A methionine sits on a loop of our target, offering its flexible, nonpolar side chain to an antibody, while helices nearby present acidic residues. The target is a transposase IS110-like N-terminal domain-containing protein from Actinomycetes, and the binder is an antibody Fv.

Here is the target: MDVVHPRCAGIDCSKKDAKVCVRIQGHGRRGASSTVTTWGAMTSQILALREHLIAQKVTCVVIESTSDYWKPFYYLLDDELNMMLINASRVRNVPGRKTDVSDAAWLADLGAHGLVTASLVPPPPIRVGGK

And here is the starting design: VH: QVQLQESGPGLVKPSQTLSLTCSFSGFSLSTFNFRVGWIRQPSGKGLEWLAHIYWIGHKRYNPSLKSRLTISKDTSKNQVSLKITSVTAADTAVYFCAHSPQFINGVTYWGQGTLVTVSS VL: DIQMTQSTSSLSASVGDRVTITCRASQSIHGLLNWYQQKPGKAVKLLIYYADFLASGVPSRFSGSGSGTDYTLTISSLQQEDFATYFCQQSRSTPRTFGQGTKLEIK

A model of the two together, with the target as the first chain:
Amino acid sequence: MDVVHPRCAGIDCSKKDAKVCVRIQGHGRRGASSTVTTWGAMTSQILALREHLIAQKVTCVVIESTSDYWKPFYYLLDDELNMMLINASRVRNVPGRKTDVSDAAWLADLGAHGLVTASLVPPPPIRVGGK
Amino acid sequence: QVQLQESGPGLVKPSQTLSLTCSFSGFSLSTFNFRVGWIRQPSGKGLEWLAHIYWIGHKRYNPSLKSRLTISKDTSKNQVSLKITSVTAADTAVYFCAHSPQFINGVTYWGQGTLVTVSS
Amino acid sequence: DIQMTQSTSSLSASVGDRVTITCRASQSIHGLLNWYQQKPGKAVKLLIYYADFLASGVPSRFSGSGSGTDYTLTISSLQQEDFATYFCQQSRSTPRTFGQGTKLEIK
């Protein structure tokens, strides 16, 4: 399966924080490296995450929409980063998914291989308090 | 093939409102994960970014012109529009429609541009 | 606002030459830098994004490099079709801003 986004991130949000995997494809036959970090959901920490992903030259960010916890991340990151909002439950049956990887690493892997669709996006919220 | 076509008035008098429309083919505004917007270029000068609108409806404006700009999209007509109020001679430029598809942080598709002249 | 400066407004070169065009940002943009080619009567073309990624369909003689505030576009062996105006543009922050352009002319 071809890699289409060699520098990709996956974001797995919870109420208080998010797990973020940066997946970087190696050269030639080298495999990918994945680094998982944890970021708080406060504005200052999400903006720090933005700077981290920019410094890593990430070109694709995949984030799951099955809860409301993704919203602060999506709207604060979207201007500088190419964000993809997906419903992960619709893609969990993708062949090759059956490894013991973290949810963030799995999202990054889907993004790297172009295995996500933009077909499931909730109706957009009115931007309350966020100009 | 994605193609963008600008449509504008050609000539506008000072203090009036400039209205521009961009029509898309080979690409639908009802799809996801894109930005479309407007960039202008005065004769012999550099490019100036004006505004863009995200597929989700979220808008960004150049702060130096923000009070005068309105960007909107009409998915049923597959069009994006820009209005600039209270125009002056400084608004004379070629106006480009711009499209940034998913996963590209630059403008991948540009229209050919439409000249707008602000003159009495 | 982040200001982008292309200190050279025009360059003269011959087919086969190696050409380097520079662009400086007023503050660090962390590689969020794009290069465009503009020719009269043609649509503007994206050449390079994220400082050093080659856009689809762009010949491999084009390359980008740089970090922090200083960025370059290189054409390794100039072709007749490469005579054009080249702009850099930062995507680090809103508003997006462009360099003034560098016109590459035949010698």

Every structure and every change in binding that follows is computed, not measured. Numbering runs sequentially along each chain, without an antibody numbering scheme.

At the start, heavy Gln102 and Phe103 lie against that methionine, target Met84. Light Arg92 pairs with target Glu51, and light Arg96 with target Asp79. Each trial makes one substitution in the parent sequence, meaning the best design so far, and is judged against it.

We begin in CDR-L1 with light p.His30Ser, which ranks higher. The histidine rests against target Ile54, on a helix, and the serine hardly reaches it. Meanwhile, light Leu32 picks up target Glu80, and heavy Tyr54 loses its hydrogen bond to target Asp79. Perhaps the smaller residue lets the loop settle more comfortably. We carry the serine forward.

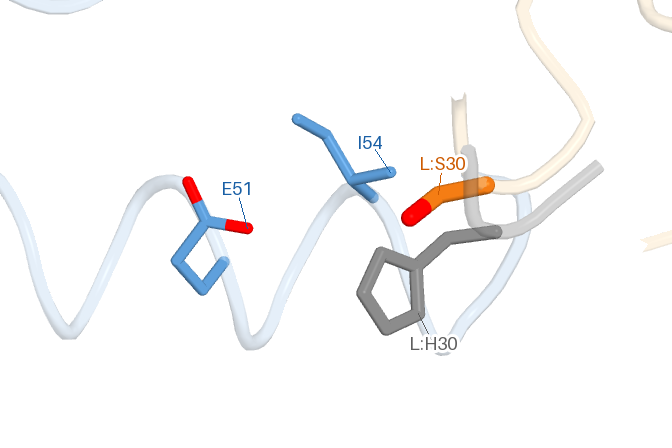
Light p.His30Ser beside target Glu51 and Ile54, with the old side chain in gray, the new one in orange and target residues in blue. Throughout, dashed lines are the polar contacts of just the one model drawn; the description keeps to bonds found in a majority of the models.

Trial two is heavy p.Asn33Ile, in CDR-H1, and predicted binding is far weaker. The asparagine lies against target Met84 and hydrogen-bonds to the backbone of target Leu85. With isoleucine, the antibody cannot be placed reliably. A branched hydrocarbon probably fits poorly where a small amide meets polar backbone, so asparagine stays.

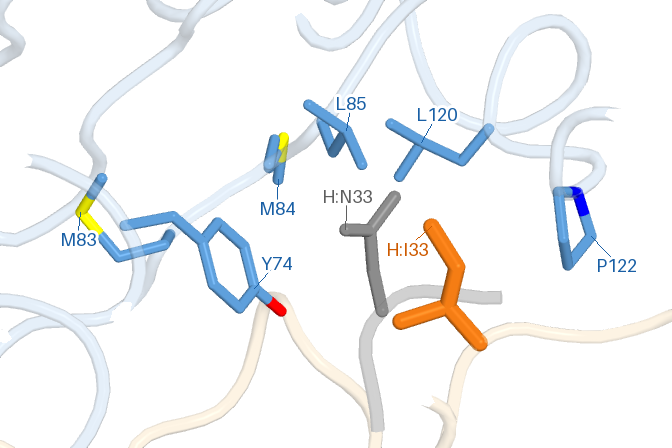
Heavy p.Asn33Ile, with target Met83, Met84 and Leu85 among the surrounding residues.

Back in CDR-L1, light p.Leu32Tyr comes out far behind in the prediction. Leucine contacts target Ile54 and Glu80, whereas the tyrosine variant gives no trustworthy complex to inspect. We can only infer that the larger, stiffer ring crowds this spot. We keep leucine.

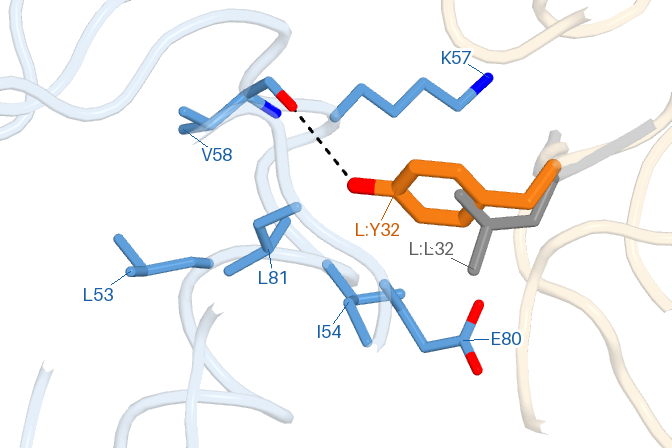
Light p.Leu32Tyr near target Ile54, Lys57, Glu80 and Leu81.

Next comes heavy p.Phe103Gly, in CDR-H3, and it ranks about the same. Phenylalanine touches target His5, Cys60 and Met84, and its backbone hydrogen-bonds to target Asn82. Glycine merely grazes target His5 and Asn82. The contacts do not explain why losing a whole ring costs so little. The parent sequence retains phenylalanine.

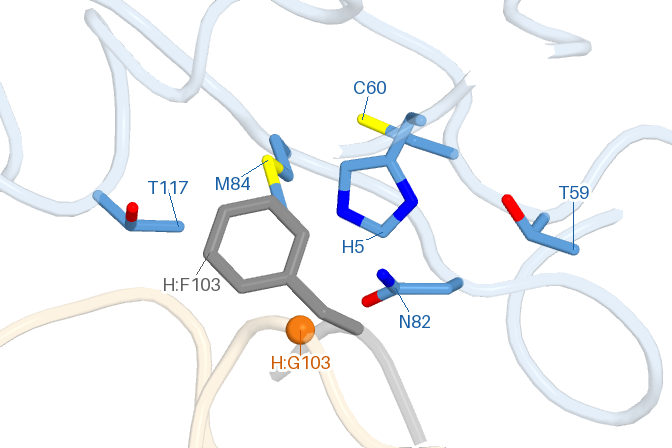
Heavy p.Phe103Gly facing target His5, Cys60, Asn82 and Met84.

With light p.Arg92Lys, in CDR-L3, predicted affinity decreases sharply. The arginine forms a salt bridge with target Glu51, despite the positive charge of target Arg50 close by. Lysine keeps the charge, yet the modelled arrangement becomes uncertain. Arginine's reach and its flat guanidinium group, which donates hydrogen bonds in several directions, may matter here. The substitution is dropped.

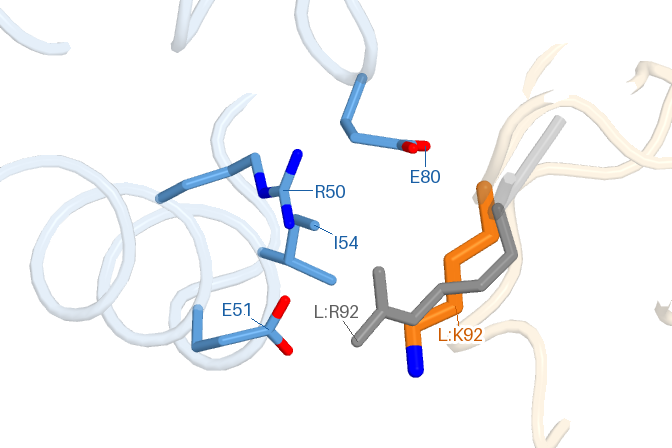
Light p.Arg92Lys alongside target Arg50, Glu51, Ile54 and Glu80.

Trial six, light p.Phe53Trp in CDR-L2, is predicted to impair binding severely. Phenylalanine leans on target Thr59, in a loop, but with tryptophan no dependable placement emerges. Both are aromatic, so the likely difficulty is the size or shape of the double ring. Phenylalanine remains.

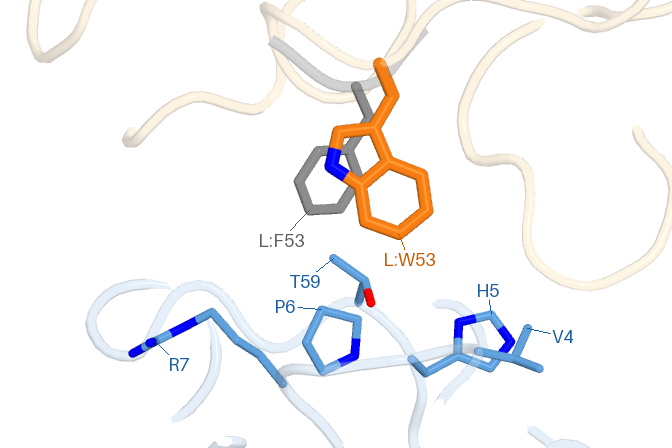
Light p.Phe53Trp next to target His5, Pro6 and Thr59.

Now take heavy p.Gln102Pro, in CDR-H3: predicted affinity increases. Both residues lie against target Met84, and the differences appear elsewhere. Heavy Phe32 gains contact with target Pro122, heavy Arg35 meets target Asn82, and heavy His52 hydrogen-bonds to target Asp79, although heavy Arg60 loses its salt bridge to that aspartate. Proline restricts the backbone, and may hold the loop in a shape that suits the wider interface. It joins the parent sequence.

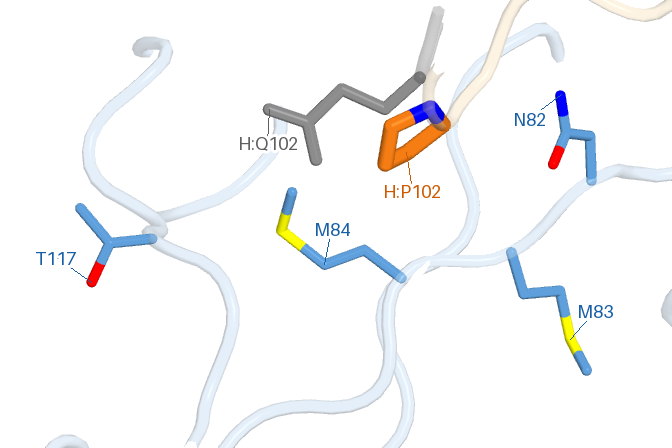
Heavy p.Gln102Pro with target Asn82, Met83, Met84 and Thr117.

Returning to CDR-L3, light p.Arg92His ranks far lower. In place of arginine's salt bridge to target Glu51, we get a complex too uncertain to read. Histidine is shorter and mostly uncharged at neutral pH. Taken with the lysine trial, this suggests that the position needs both charge and arginine's geometry, and arginine stays.

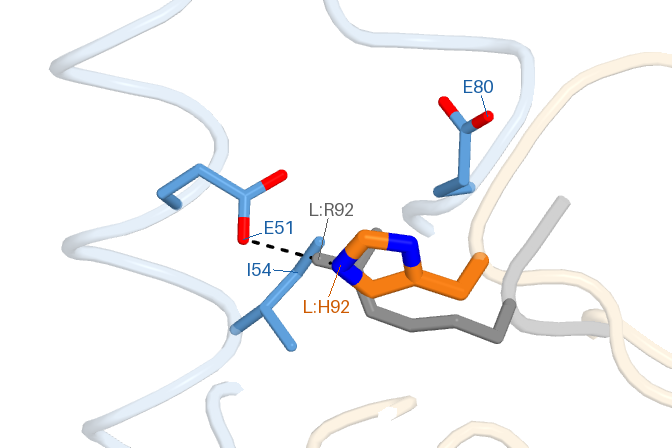
Light p.Arg92His beside target Glu51, Ile54 and Glu80.

In the same loop, light p.Arg96Leu makes predicted binding much weaker. This arginine holds target Asp79 through a salt bridge to its side chain and a hydrogen bond to its backbone. A leucine side chain can supply neither, which plausibly explains why the variant finds no convincing position on the target. The parent sequence is unchanged.

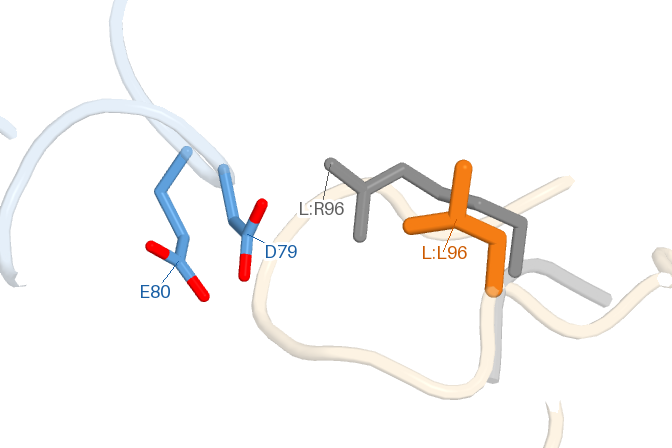
Light p.Arg96Leu opposite target Asp79 and Glu80.

Trial ten is heavy p.Tyr54Asn, in CDR-H2, and it comes out ahead in the prediction. Tyrosine presses against target Asp78 and hydrogen-bonds to target Asp79, while asparagine only brushes target Tyr74 and Asp78. Around it, the acidic patch changes partners. Heavy Arg35 gains a salt bridge to target Asp78, and heavy Arg60 regains one to target Asp79. That aspartate gives up its hydrogen bonds from heavy His52 and light Thr94, and its salt bridge with light Arg96. Removing the ring may give the heavy-chain arginines better access to the acids. We carry asparagine forward.

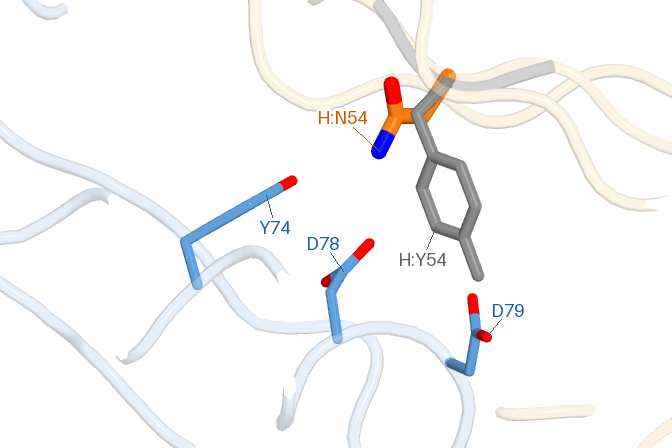
Heavy p.Tyr54Asn near target Tyr74, Asp78 and Asp79.

We revisit CDR-H1 with heavy p.Asn33Tyr, and predicted affinity decreases steeply. Tyrosine keeps the contact with target Met84 and the hydrogen bond to the backbone of target Leu85, but trades packing against that leucine for target Thr117 and Ala118. Heavy Asn54 and His58 gain hydrogen bonds. However, heavy Phe32 leaves target Val121, heavy Phe103 leaves target Val62, and heavy Pro101 loses its backbone hydrogen bond to target Asn82. Considering isoleucine too, the position seems to suit a compact polar residue, and we keep asparagine.

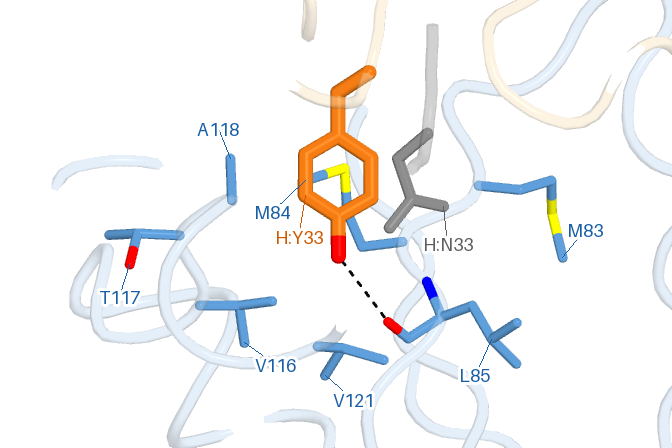
Heavy p.Asn33Tyr among target Met84, Leu85, Thr117, Ala118 and Val121.

In CDR-H3, heavy p.Pro102Glu is predicted to impair binding greatly. Like proline, glutamate touches target Met84. Heavy Phe32, though, comes away from target Pro122, Pro123 and Pro124 and meets target Ala118. Heavy Trp55 gains target Val121, and heavy Asn54 hydrogen-bonds to target Asp78, but these apparently do not compensate. A freer backbone and a charge beside methionine could both contribute. Proline stays.

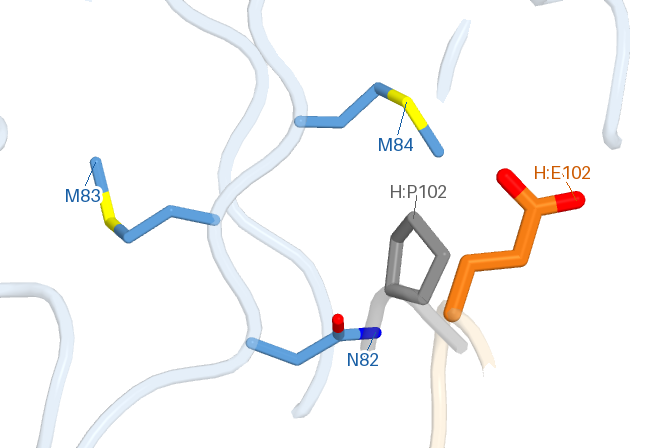
Heavy p.Pro102Glu against target Asn82, Met83 and Met84.

At the same position, heavy p.Pro102Tyr ranks far below the parent sequence. Tyrosine extends the contact from target Met84 to Asn82 and Met83, and its backbone hydrogen-bonds to that asparagine. Heavy Asn54 again bonds to target Asp78. Yet hydrogen bonds vanish between heavy Asn33 and target Leu85, and between heavy Pro101 and target Asn82, while heavy Phe103 loses target Val62. Glutamine, glutamate and tyrosine all reach the methionine and all trail proline, which points toward loop shape as the reason. We retain proline.

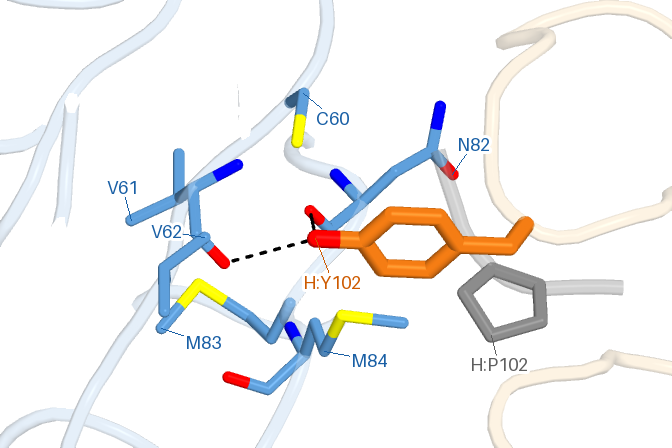
Heavy p.Pro102Tyr with target Val62, Asn82, Met83 and Met84.

Trial fourteen, heavy p.Ile56Thr in CDR-H2, leaves predicted binding essentially unchanged. Isoleucine contacts target Tyr74 and Tyr75, whereas threonine keeps only the latter, and heavy Arg60 loses its packing against target Asp79. Threonine branches at the same carbon and may preserve enough of the shape. The parent sequence keeps isoleucine.

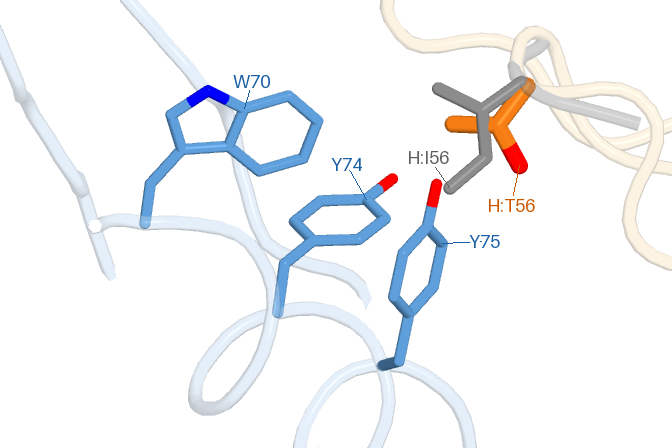
Heavy p.Ile56Thr beside target Trp70, Tyr74 and Tyr75.

The best design overall therefore carries light p.His30Ser, heavy p.Gln102Pro and heavy p.Tyr54Asn. It ranks far higher than the start, and its interface is predicted with confidence.

Here is its sequence: VH: QVQLQESGPGLVKPSQTLSLTCSFSGFSLSTFNFRVGWIRQPSGKGLEWLAHINWIGHKRYNPSLKSRLTISKDTSKNQVSLKITSVTAADTAVYFCAHSPPFINGVTYWGQGTLVTVSS VL: DIQMTQSTSSLSASVGDRVTITCRASQSISGLLNWYQQKPGKAVKLLIYYADFLASGVPSRFSGSGSGTDYTLTISSLQQEDFATYFCQQSRSTPRTFGQGTKLEIK

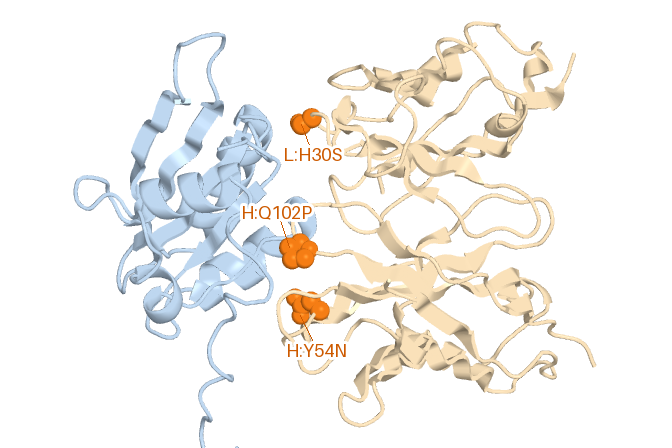
The whole final complex, with the target in pale blue, the binder in pale orange and the side chains that differ from the start as orange spheres.

So what does this target want from a binder? Along the target loop from Asn82 to Leu85, the predictions favor a compact amide at heavy 33 and proline at heavy 102, with the CDR-H3 backbone hydrogen-bonding to target Asn82. For the acidic helices they favor arginines: light Arg92 at target Glu51, light Arg96 at the backbone of target Asp79, and heavy Arg35 and Arg60 at target Asp78 and Asp79. Those heavy-chain arginines are not varied here, so their roles rest on modelled contacts. The same holds for heavy Phe32 on the target's run of prolines, and for heavy Trp55 against target Trp70, Tyr74 and Leu85.

Around these, the predictions favor smaller polar residues at light 30 and heavy 54, leucine at light 32 and phenylalanine at light 53, while tolerating threonine at heavy 56 and even glycine at heavy 103. They argue against enlarging light 32 or 53, replacing heavy Asn33 or Pro102, and giving up light Arg92 or Arg96, even for lysine in the case of Arg92. Above all, they disfavor gaining local contacts at the expense of the backbone hydrogen bonds and aromatic packing around them.